User: How can a nanobody grip a helix that mixes water-loving acidic side chains with greasy ones? That is the problem at this site on a single-stranded DNA-binding protein from Bacillota.

Target: MLNKFMVAGRLTADPEIQTKGESRLCKFTIACDRPKRKGEENPETDFFTCTAWNRNADVIVDWFGKGDMVTLVGAVHINRYEKDGQKRSSTEVKVEEIHFNGGKKRENTATTANSYENPYAGTEDDPLF

Starting nanobody: QVQLQESGGGLVQAGGSLRLSCTASGRTFSDYPMGWFRQAPGKEREFVATVGRYHYISDYADSVKGRFTISRDNAKNTVYLQMNSLKPEDTAVYYCAAVRYRRLRDVDDADYWGQGTQVTVSS

The two are predicted to dock like this:
């Protein structure tokens, strides 16, 4: 079945890699601004939790840090589980492709890069229904 | 700011080997993808090799693949270029380069440069 998701956004923190058996895993979050609505000074921002395995994890941790723009192609995975008697779900983007933004130097917009905070870090996933 | 200092250049016969070193000072070395570039007389500076912050990934110009090996030792704040099977065409000034939070593949990517070390390969 077709499950494709494409997004460009900025890493909210320096990525970390962990070893799981023979595999490597990098979980990271990207911030993606929505178009500004009429009268708004700042756009709303969507945060996407991403997982990258093995070579893709290596690419993320070796080349990208907080504030860096990355373009991803992947699949949306929705994981169901139970915590404290409540049914929960988490939504992740499983990374399939990583694209660089042409090797251009970053724009000197340190305020934008440093002002992104993931407001959902450490929060529980959304309840099912 | 990071300061980069190359060493290990010199004169070598074709078919020989050299190992270049580049030591970084000032800032946390592990925050920087690193690379080597070179510039032959009358030519533009060109990419030679690059290595990621945590050593997972390295890449090479086609002209040096299989002959050159880039490596890094984050504990010593040093990046190396092992050059084997040297050819007269490898004669150039070799520059160490660093970038923060971006892939280092082109001259315009680099944020910091070393002063360069001369490598001369005689036929």
């Amino acid at each position: 079945m077709l499950n494709k998701f494409m997004v460009a956004g900025r890493l909210t923190a320096d990525p970390e890699i962990q070893t799981k058996g023979e595999s490597r895993l990098c979980k990271f979050t990207i911030a993606c601004d929505r178009p500004k609505r009429k009268g708004e000074e700042n756009p709303e921002t969507d945060f996407f939790t991403c997982t990258a395995w093995n070579r893709n994890a290596d690419v993320i941790v070796d080349w990208f840090g907080k504030g860096d723009m990355v373009t991803l192609v992947g699949a949306v995975h929705i994981n169901r589980y139970e915590k404290d008697g409540q049914k929960r779900s988490s939504t992740e983007v499983k990374v399939e492709e990583i694209h660089f933004n042409g090797g251009k130097k970053r724009e000197n917009t340190a305020t934008t890069a440093n002002s992104y905070e993931n407001p959902y870090a450490g929060t529980e996933d959304d309840p099912l229904f | 700011q990071v300061q980069l200092q190359e060493s290990g250049g010199g004169l070598v016969q074709a078919g020989g080997s050299l190992r270049l070193s580049c030591t970084a000072s000032g800032r946390t070395f592990s925050d920087y993808p690193m690379g080597w570039f070179r510039q032959a007389p009358g030519k533009e500076r060109e990419f030679v090799a690059t290595v990621g912050r945590y050593h997972y990934i390295s890449d090479y110009a086609d002209s040096v693949k299989g002959r050159f090996t880039i490596s890094r030792d984050n504990a010593k704040n040093t990046v190396y270029l092992q050059m084997n099977s040297l050819k007269p065409e490898d004669t150039a000034v070799y520059y160490c380069a660093a970038v923060r939070y971006r892939r280092l593949r082109d001259v315009d990517d680099a944020d910091y440069w070393g002063q360069g070390t001369q490598v001369t390969v005689s036929s």

Model: It has to cover the nonpolar surface while giving buried polar groups hydrogen-bond partners. At the start, the binder's CDR2 loop lies along the target helix around Asp62, while CDR1 and CDR3 both reach target Trp63. Every structure and outcome here is a computed prediction, with no lab measurement behind it. Each variant is compared with the reference, meaning the best design so far.

User: Binder Arg53 hydrogen-bonds to the backbone of target Val61 and Asp62. Is Arg53Leu something I'd regret ordering, binding-wise?

Model: Probably; predicted binding gets worse. The variant has no reliable placement on the target. Leucine's side chain cannot donate hydrogen bonds, so it may be a poor partner for exposed backbone.

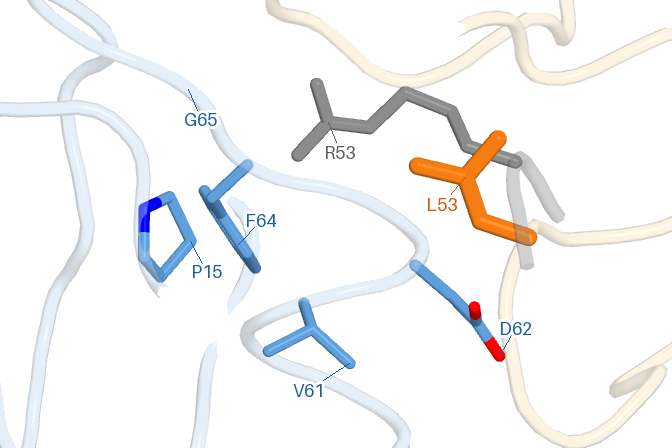
Arg53Leu, with the old side chain gray, the new one orange, and target residues including Val61, Asp62 and Phe64 blue. Here and below, any dashes link polar atoms that lie close in one sampled model; the text counts only contacts that most of the models share.

User: Binder Gly52 grazes target Asp62 and Trp63, Ile57 rests against the helix, and Arg102 meets target Trp63 and Lys105. Would a variant with Gly52Ala, Ile57Val and Arg102Asn beat the reference?

Model: Probably not; it is predicted to fall short. Its pose is uncertain, and no single mutation can be blamed. Crowding at 52 or reduced nonpolar contact at 57 could contribute.

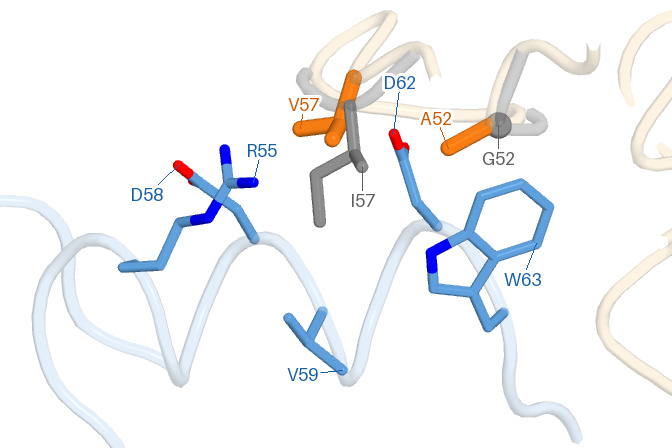
Ile57Val and Gly52Ala laid onto the earlier pose, near target Val59, Asp62 and Trp63.

User: Binder Tyr54 leans on target Val61, and its backbone hydrogen-bonds to Asp62. How does Tyr54Thr alter recognition?

Model: Predicted recognition is essentially unchanged, so the reference stays. Threonine gives up Val61 but adds a hydrogen bond to Asp62. Nearby, binder His55 takes over contacts with target Ile17 and Asp58 from binder Tyr56, so gains and losses may cancel.

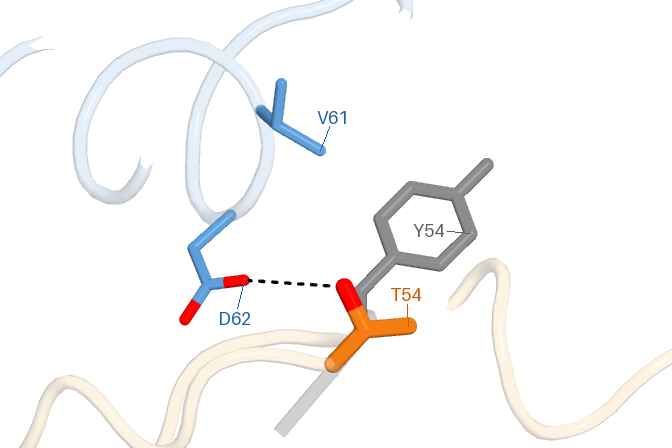
Tyr54Thr beside target Val61 and Asp62.

User: Would I regret ordering Gly52Asp, replacing the binder glycine that skims target Asp62 and Trp63?

Model: Probably; predicted binding gets far worse, and no dependable pose emerges. A likely reason is that aspartate brings both bulk and negative charge close to target Asp58 and Asp62.

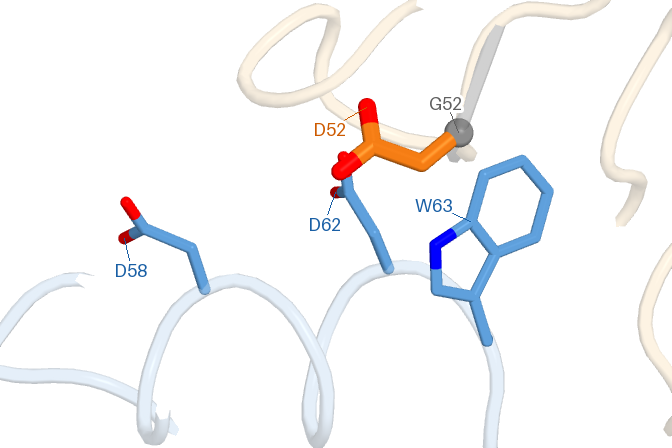
Gly52Asp laid onto the earlier pose, with target Asp58, Asp62 and Trp63.

User: Binder His55 only brushes target Asp62. Assuming the His55Gly variant were built, would it beat the reference?

Model: Most likely, yes. Predicted binding improves, and this becomes the reference. Glycine also only brushes Asp62, so contacts don't explain the gain. It may let the loop turn with backbone angles that other residues find strained.

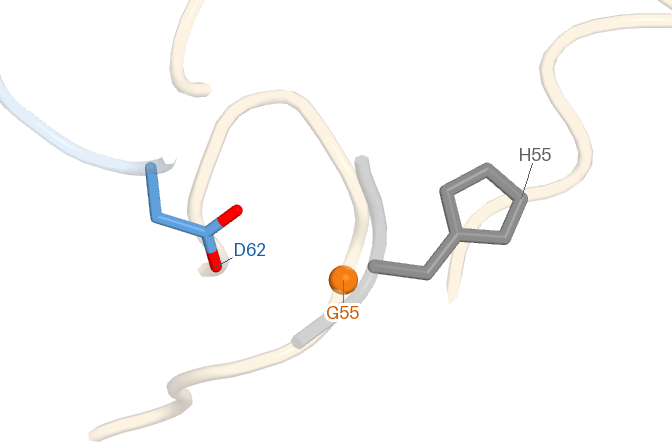
His55Gly next to target Asp62.

User: With Gly55 in place, binder Tyr54 still touches target Val61 and Asp62. How does Tyr54Thr alter recognition now?

Model: Modelled recognition worsens. Threonine again trades the Val61 contact for a hydrogen bond to Asp62, and binder Arg53 gains one to the backbone of target Pro15. Perhaps His55 cushioned the loss earlier in a way glycine cannot. A mutation's effect can depend on its neighbours.

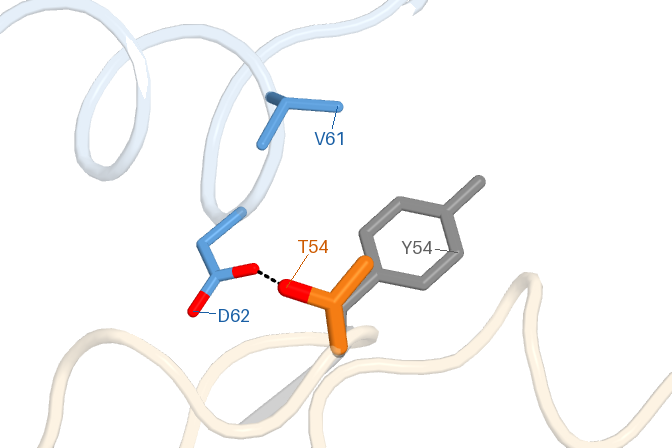
Tyr54Thr in the Gly55 binder, beside target Val61 and Asp62.

User: Binder Arg100, in CDR3, has no lasting contact with the target. Is Arg100Ser something I'd regret?

Model: Not really; predicted binding is about the same. Serine makes no lasting contact either, which probably explains the tie, and the mutation is not kept.

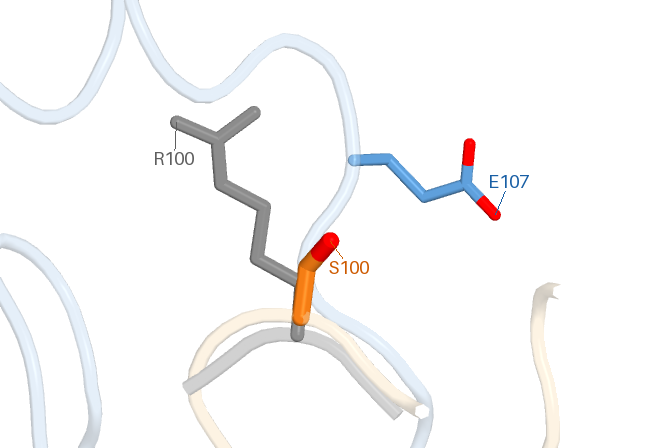
Arg100Ser with target Glu107.

User: Binder Arg103 lies against target Trp63 and Phe100. If built, would Arg103Tyr outperform the reference?

Model: Probably not; they are predicted to be even. Tyrosine covers the same rings, suggesting that this position supplies packing surface and doesn't depend on charge.

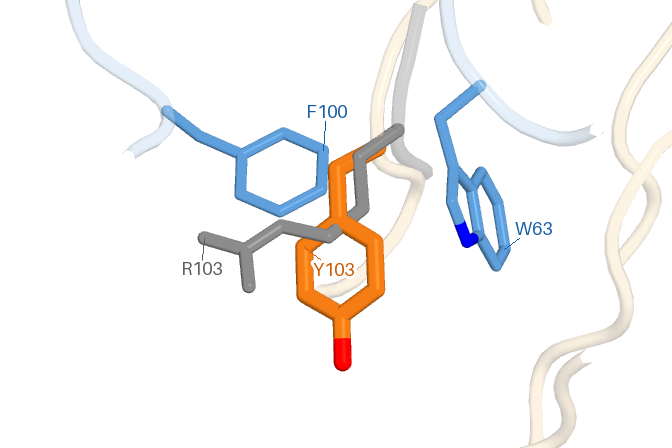
Arg103Tyr with target Trp63 and Phe100.

User: Binder Arg102 now just rests on target Lys105. What does Arg102Ile do to recognition?

Model: Computed recognition is unchanged. Isoleucine settles against target Lys104 instead, apparently exchanging one modest loop contact for another.

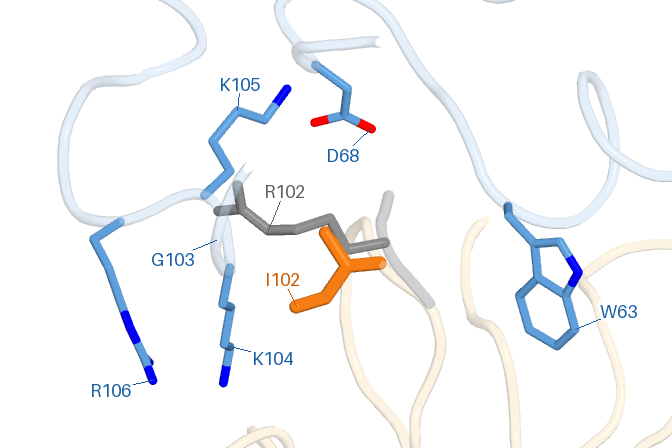
Arg102Ile near target Trp63, Lys104 and Lys105.

User: Returning to binder Arg103 on target Trp63 and Phe100, would I regret Arg103Ile?

Model: Not really; expected binding holds level, and the reference stays. Isoleucine reaches both rings too. Arginine, tyrosine and isoleucine all offer some hydrocarbon surface, which may be all this patch asks for.

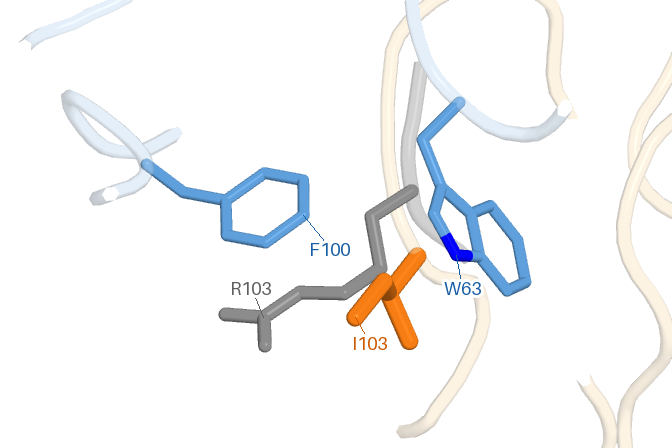
Arg103Ile with target Trp63 and Phe100.

User: Binder Tyr56 covers target Ile17, Asp58, Val61 and Asp62. Binder Asp108 scarcely reaches target Lys104, and binder Ala110 has no stable contact. Would Tyr56Phe, Asp108Trp and Ala110Val together beat the reference?

Model: Probably not; the prediction is a tie, and none is carried forward. Phe56 keeps those contacts and adds target Arg24, while binder Tyr101 picks up target Asp68. Neither Trp108 nor Val110 engages the target steadily. The hydroxyl at 56 looks dispensable, although that change isn't tested alone.

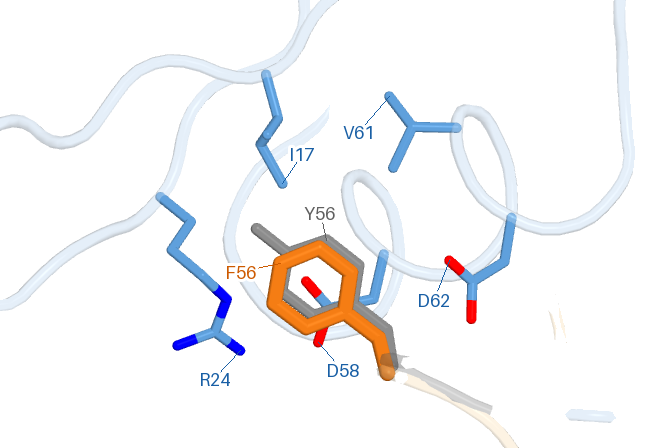
Tyr56Phe near target Ile17, Arg24 and Val61, with the old binder laid onto the new pose.

User: Binder Ile57 nestles among target Asp58, Val59, Asp62 and Trp63, its backbone hydrogen-bonded to Asp62. How does Ile57Pro alter recognition?

Model: Predicted recognition worsens sharply, leaving no trustworthy pose. Proline lacks a backbone NH and restricts the chain's shape, so it probably breaks the bond to Asp62 and distorts the loop.

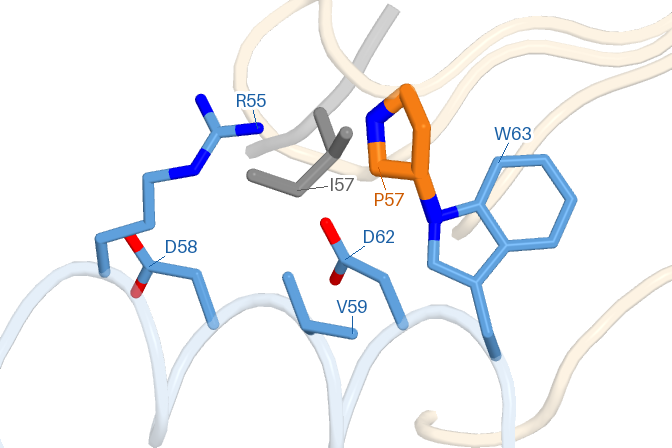
Ile57Pro with target Asp58, Val59, Asp62 and Trp63.

User: Binder Tyr56 also bonds to target Asp62 through its backbone, whereas binder Tyr32 and Tyr112 have no regular target partners. Would I regret combining Tyr32Leu, Tyr56Pro and Tyr112Arg?

Model: Probably; predicted binding is far worse, and the binder cannot be placed with confidence. Proline at 56 is a natural suspect, since it removes both the ring and the NH, but the other mutations could disturb the nanobody's own structure.

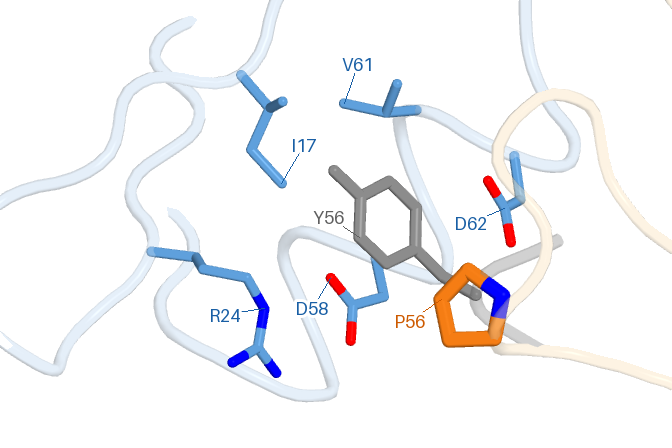
Tyr56Pro with target Ile17, Val61 and Asp62.

User: Take binder Ile57 again, seated by target Val59 and Trp63. Assuming Ile57Phe were built, would it bind better than the reference?

Model: Probably not; it is expected to fall short. Phenylalanine retains the contacts and backbone bond, and even reaches target Arg55, so lost contacts aren't the explanation. A broad, flat ring may fit less comfortably than a branched side chain.

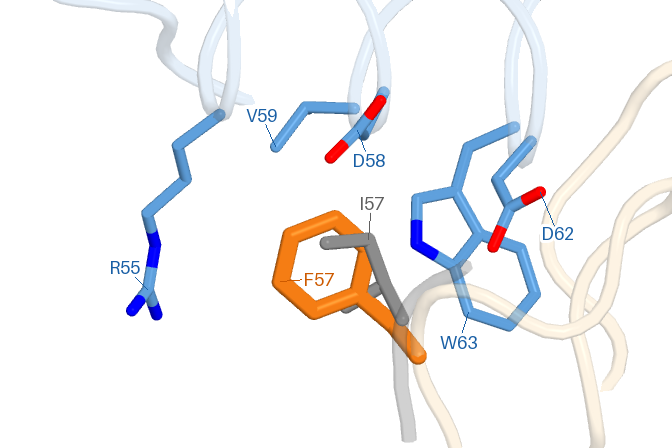
Ile57Phe with target Arg55, Val59 and Trp63.

User: The ring of binder Tyr56 spans target Ile17, Asp58, Val61 and Asp62. How does Tyr56Glu change recognition?

Model: Modelled recognition becomes much worse, with no settled pose. Glutamate probably sacrifices nonpolar packing while being repelled by the aspartates. That fits the apparent tolerance for phenylalanine here, and echoes Gly52Asp.

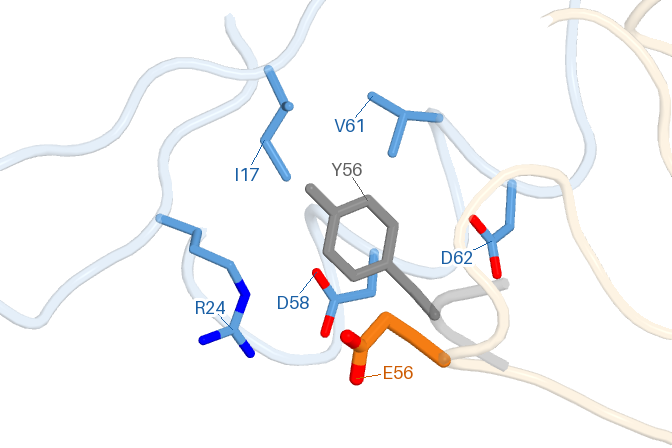
Tyr56Glu with target Ile17, Asp58, Val61 and Asp62.

User: Binder Val99 and Arg100 lack steady contacts, and Arg102 leans on target Lys105. Is a variant with Val99Ala, Arg100Ser and Arg102Gly one I'd regret ordering?

Model: No, it improves predicted binding and becomes the reference. Ala99 still has no steady contact, Ser100 grazes target Asp68 and Lys105, and Gly102 grazes target Trp63.

The pose shifts, however. Binder Arg53 gives up its bond to the backbone of target Val61, lies against Phe64 and forms a salt bridge with Asp68. Binder Tyr101 moves from target Gly65 to Asp68. A less bulky, more flexible CDR3 may permit this resettling. Arg100Ser alone was neutral, but the gain can only be assigned to the set.

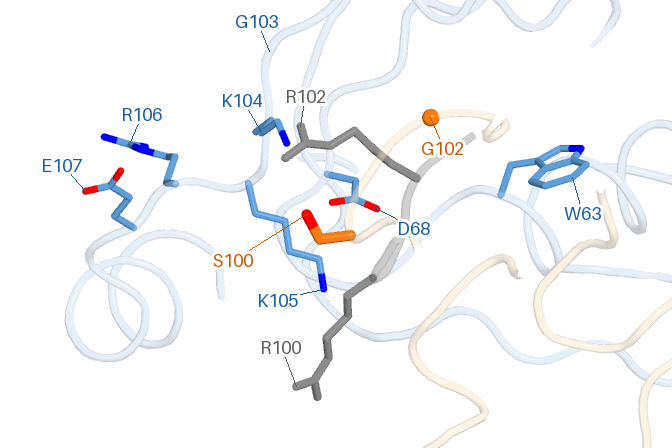
Arg102Gly and Arg100Ser near target Trp63, Asp68 and Lys105.

User: The backbone of binder Gly55 now hydrogen-bonds to target Asp62. Would Gly55Arg, if built, beat the reference?

Model: Probably not; it is predicted to fall far short. Arginine loses that bond and hardly meets Asp62. Binder Asp31 also moves away from the like charge of target Asp14, evidently without compensating. With histidine also inferior here, the turn seems to prefer glycine's backbone freedom.

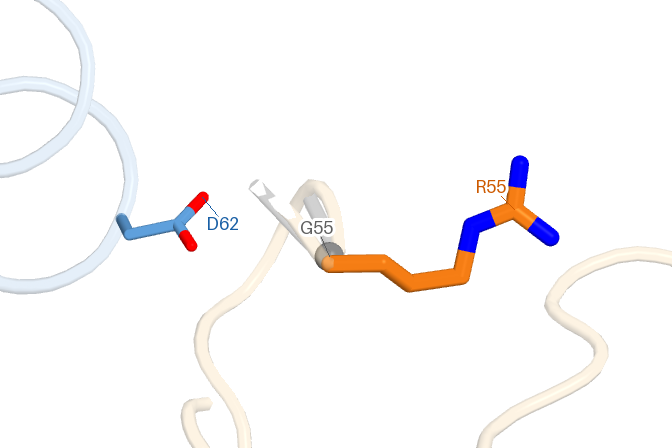
Gly55Arg next to target Asp62.

User: Which design comes out best overall?

Model: The one carrying His55Gly, Val99Ala, Arg100Ser and Arg102Gly. Its predicted binding is far better than the starting nanobody's, though confidence in the modelled interface is only moderate.

Final nanobody: QVQLQESGGGLVQAGGSLRLSCTASGRTFSDYPMGWFRQAPGKEREFVATVGRYGYISDYADSVKGRFTISRDNAKNTVYLQMNSLKPEDTAVYYCAAASYGRLRDVDDADYWGQGTQVTVSS

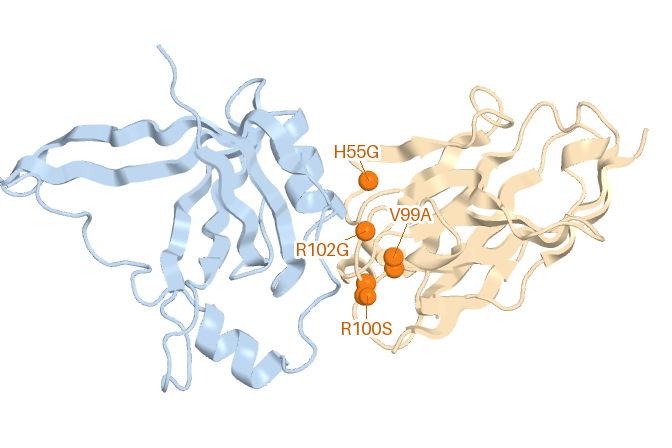
The final complex, with the target pale blue, the binder pale orange, and side chains that differ from the start as orange spheres.

User: So what does this target want from a binder?

Model: The predictions favor a CDR2 loop whose backbone, from 53 through 57, hydrogen-bonds to target Asp62 while its side chains cover the surrounding surface. In the binder, that means glycine at 52 and 55, tyrosine at 54 against target Val61, an aromatic ring at 56 over target Ile17 and Val61, and isoleucine at 57 against target Val59 and Trp63. Arginine at binder position 53 suits the target's exposed backbone and Asp68.

Outside CDR2, binder Pro33 rests on target Trp63, Tyr101 lies against target Phe64 and Asp68, and Asp111 pairs with target Lys104, although none of these binder positions is varied. Binder position 103 accepts several sizeable side chains against target Trp63 and Phe100, and small residues at binder 99, 100 and 102 are favored as a group.

The predictions argue against acidic residues at binder 52 or 56, proline where the backbone bonds to target Asp62, leucine at 53, a large side chain at 55 and phenylalanine at 57. Once glycine occupies 55, they also favor keeping tyrosine over threonine at 54.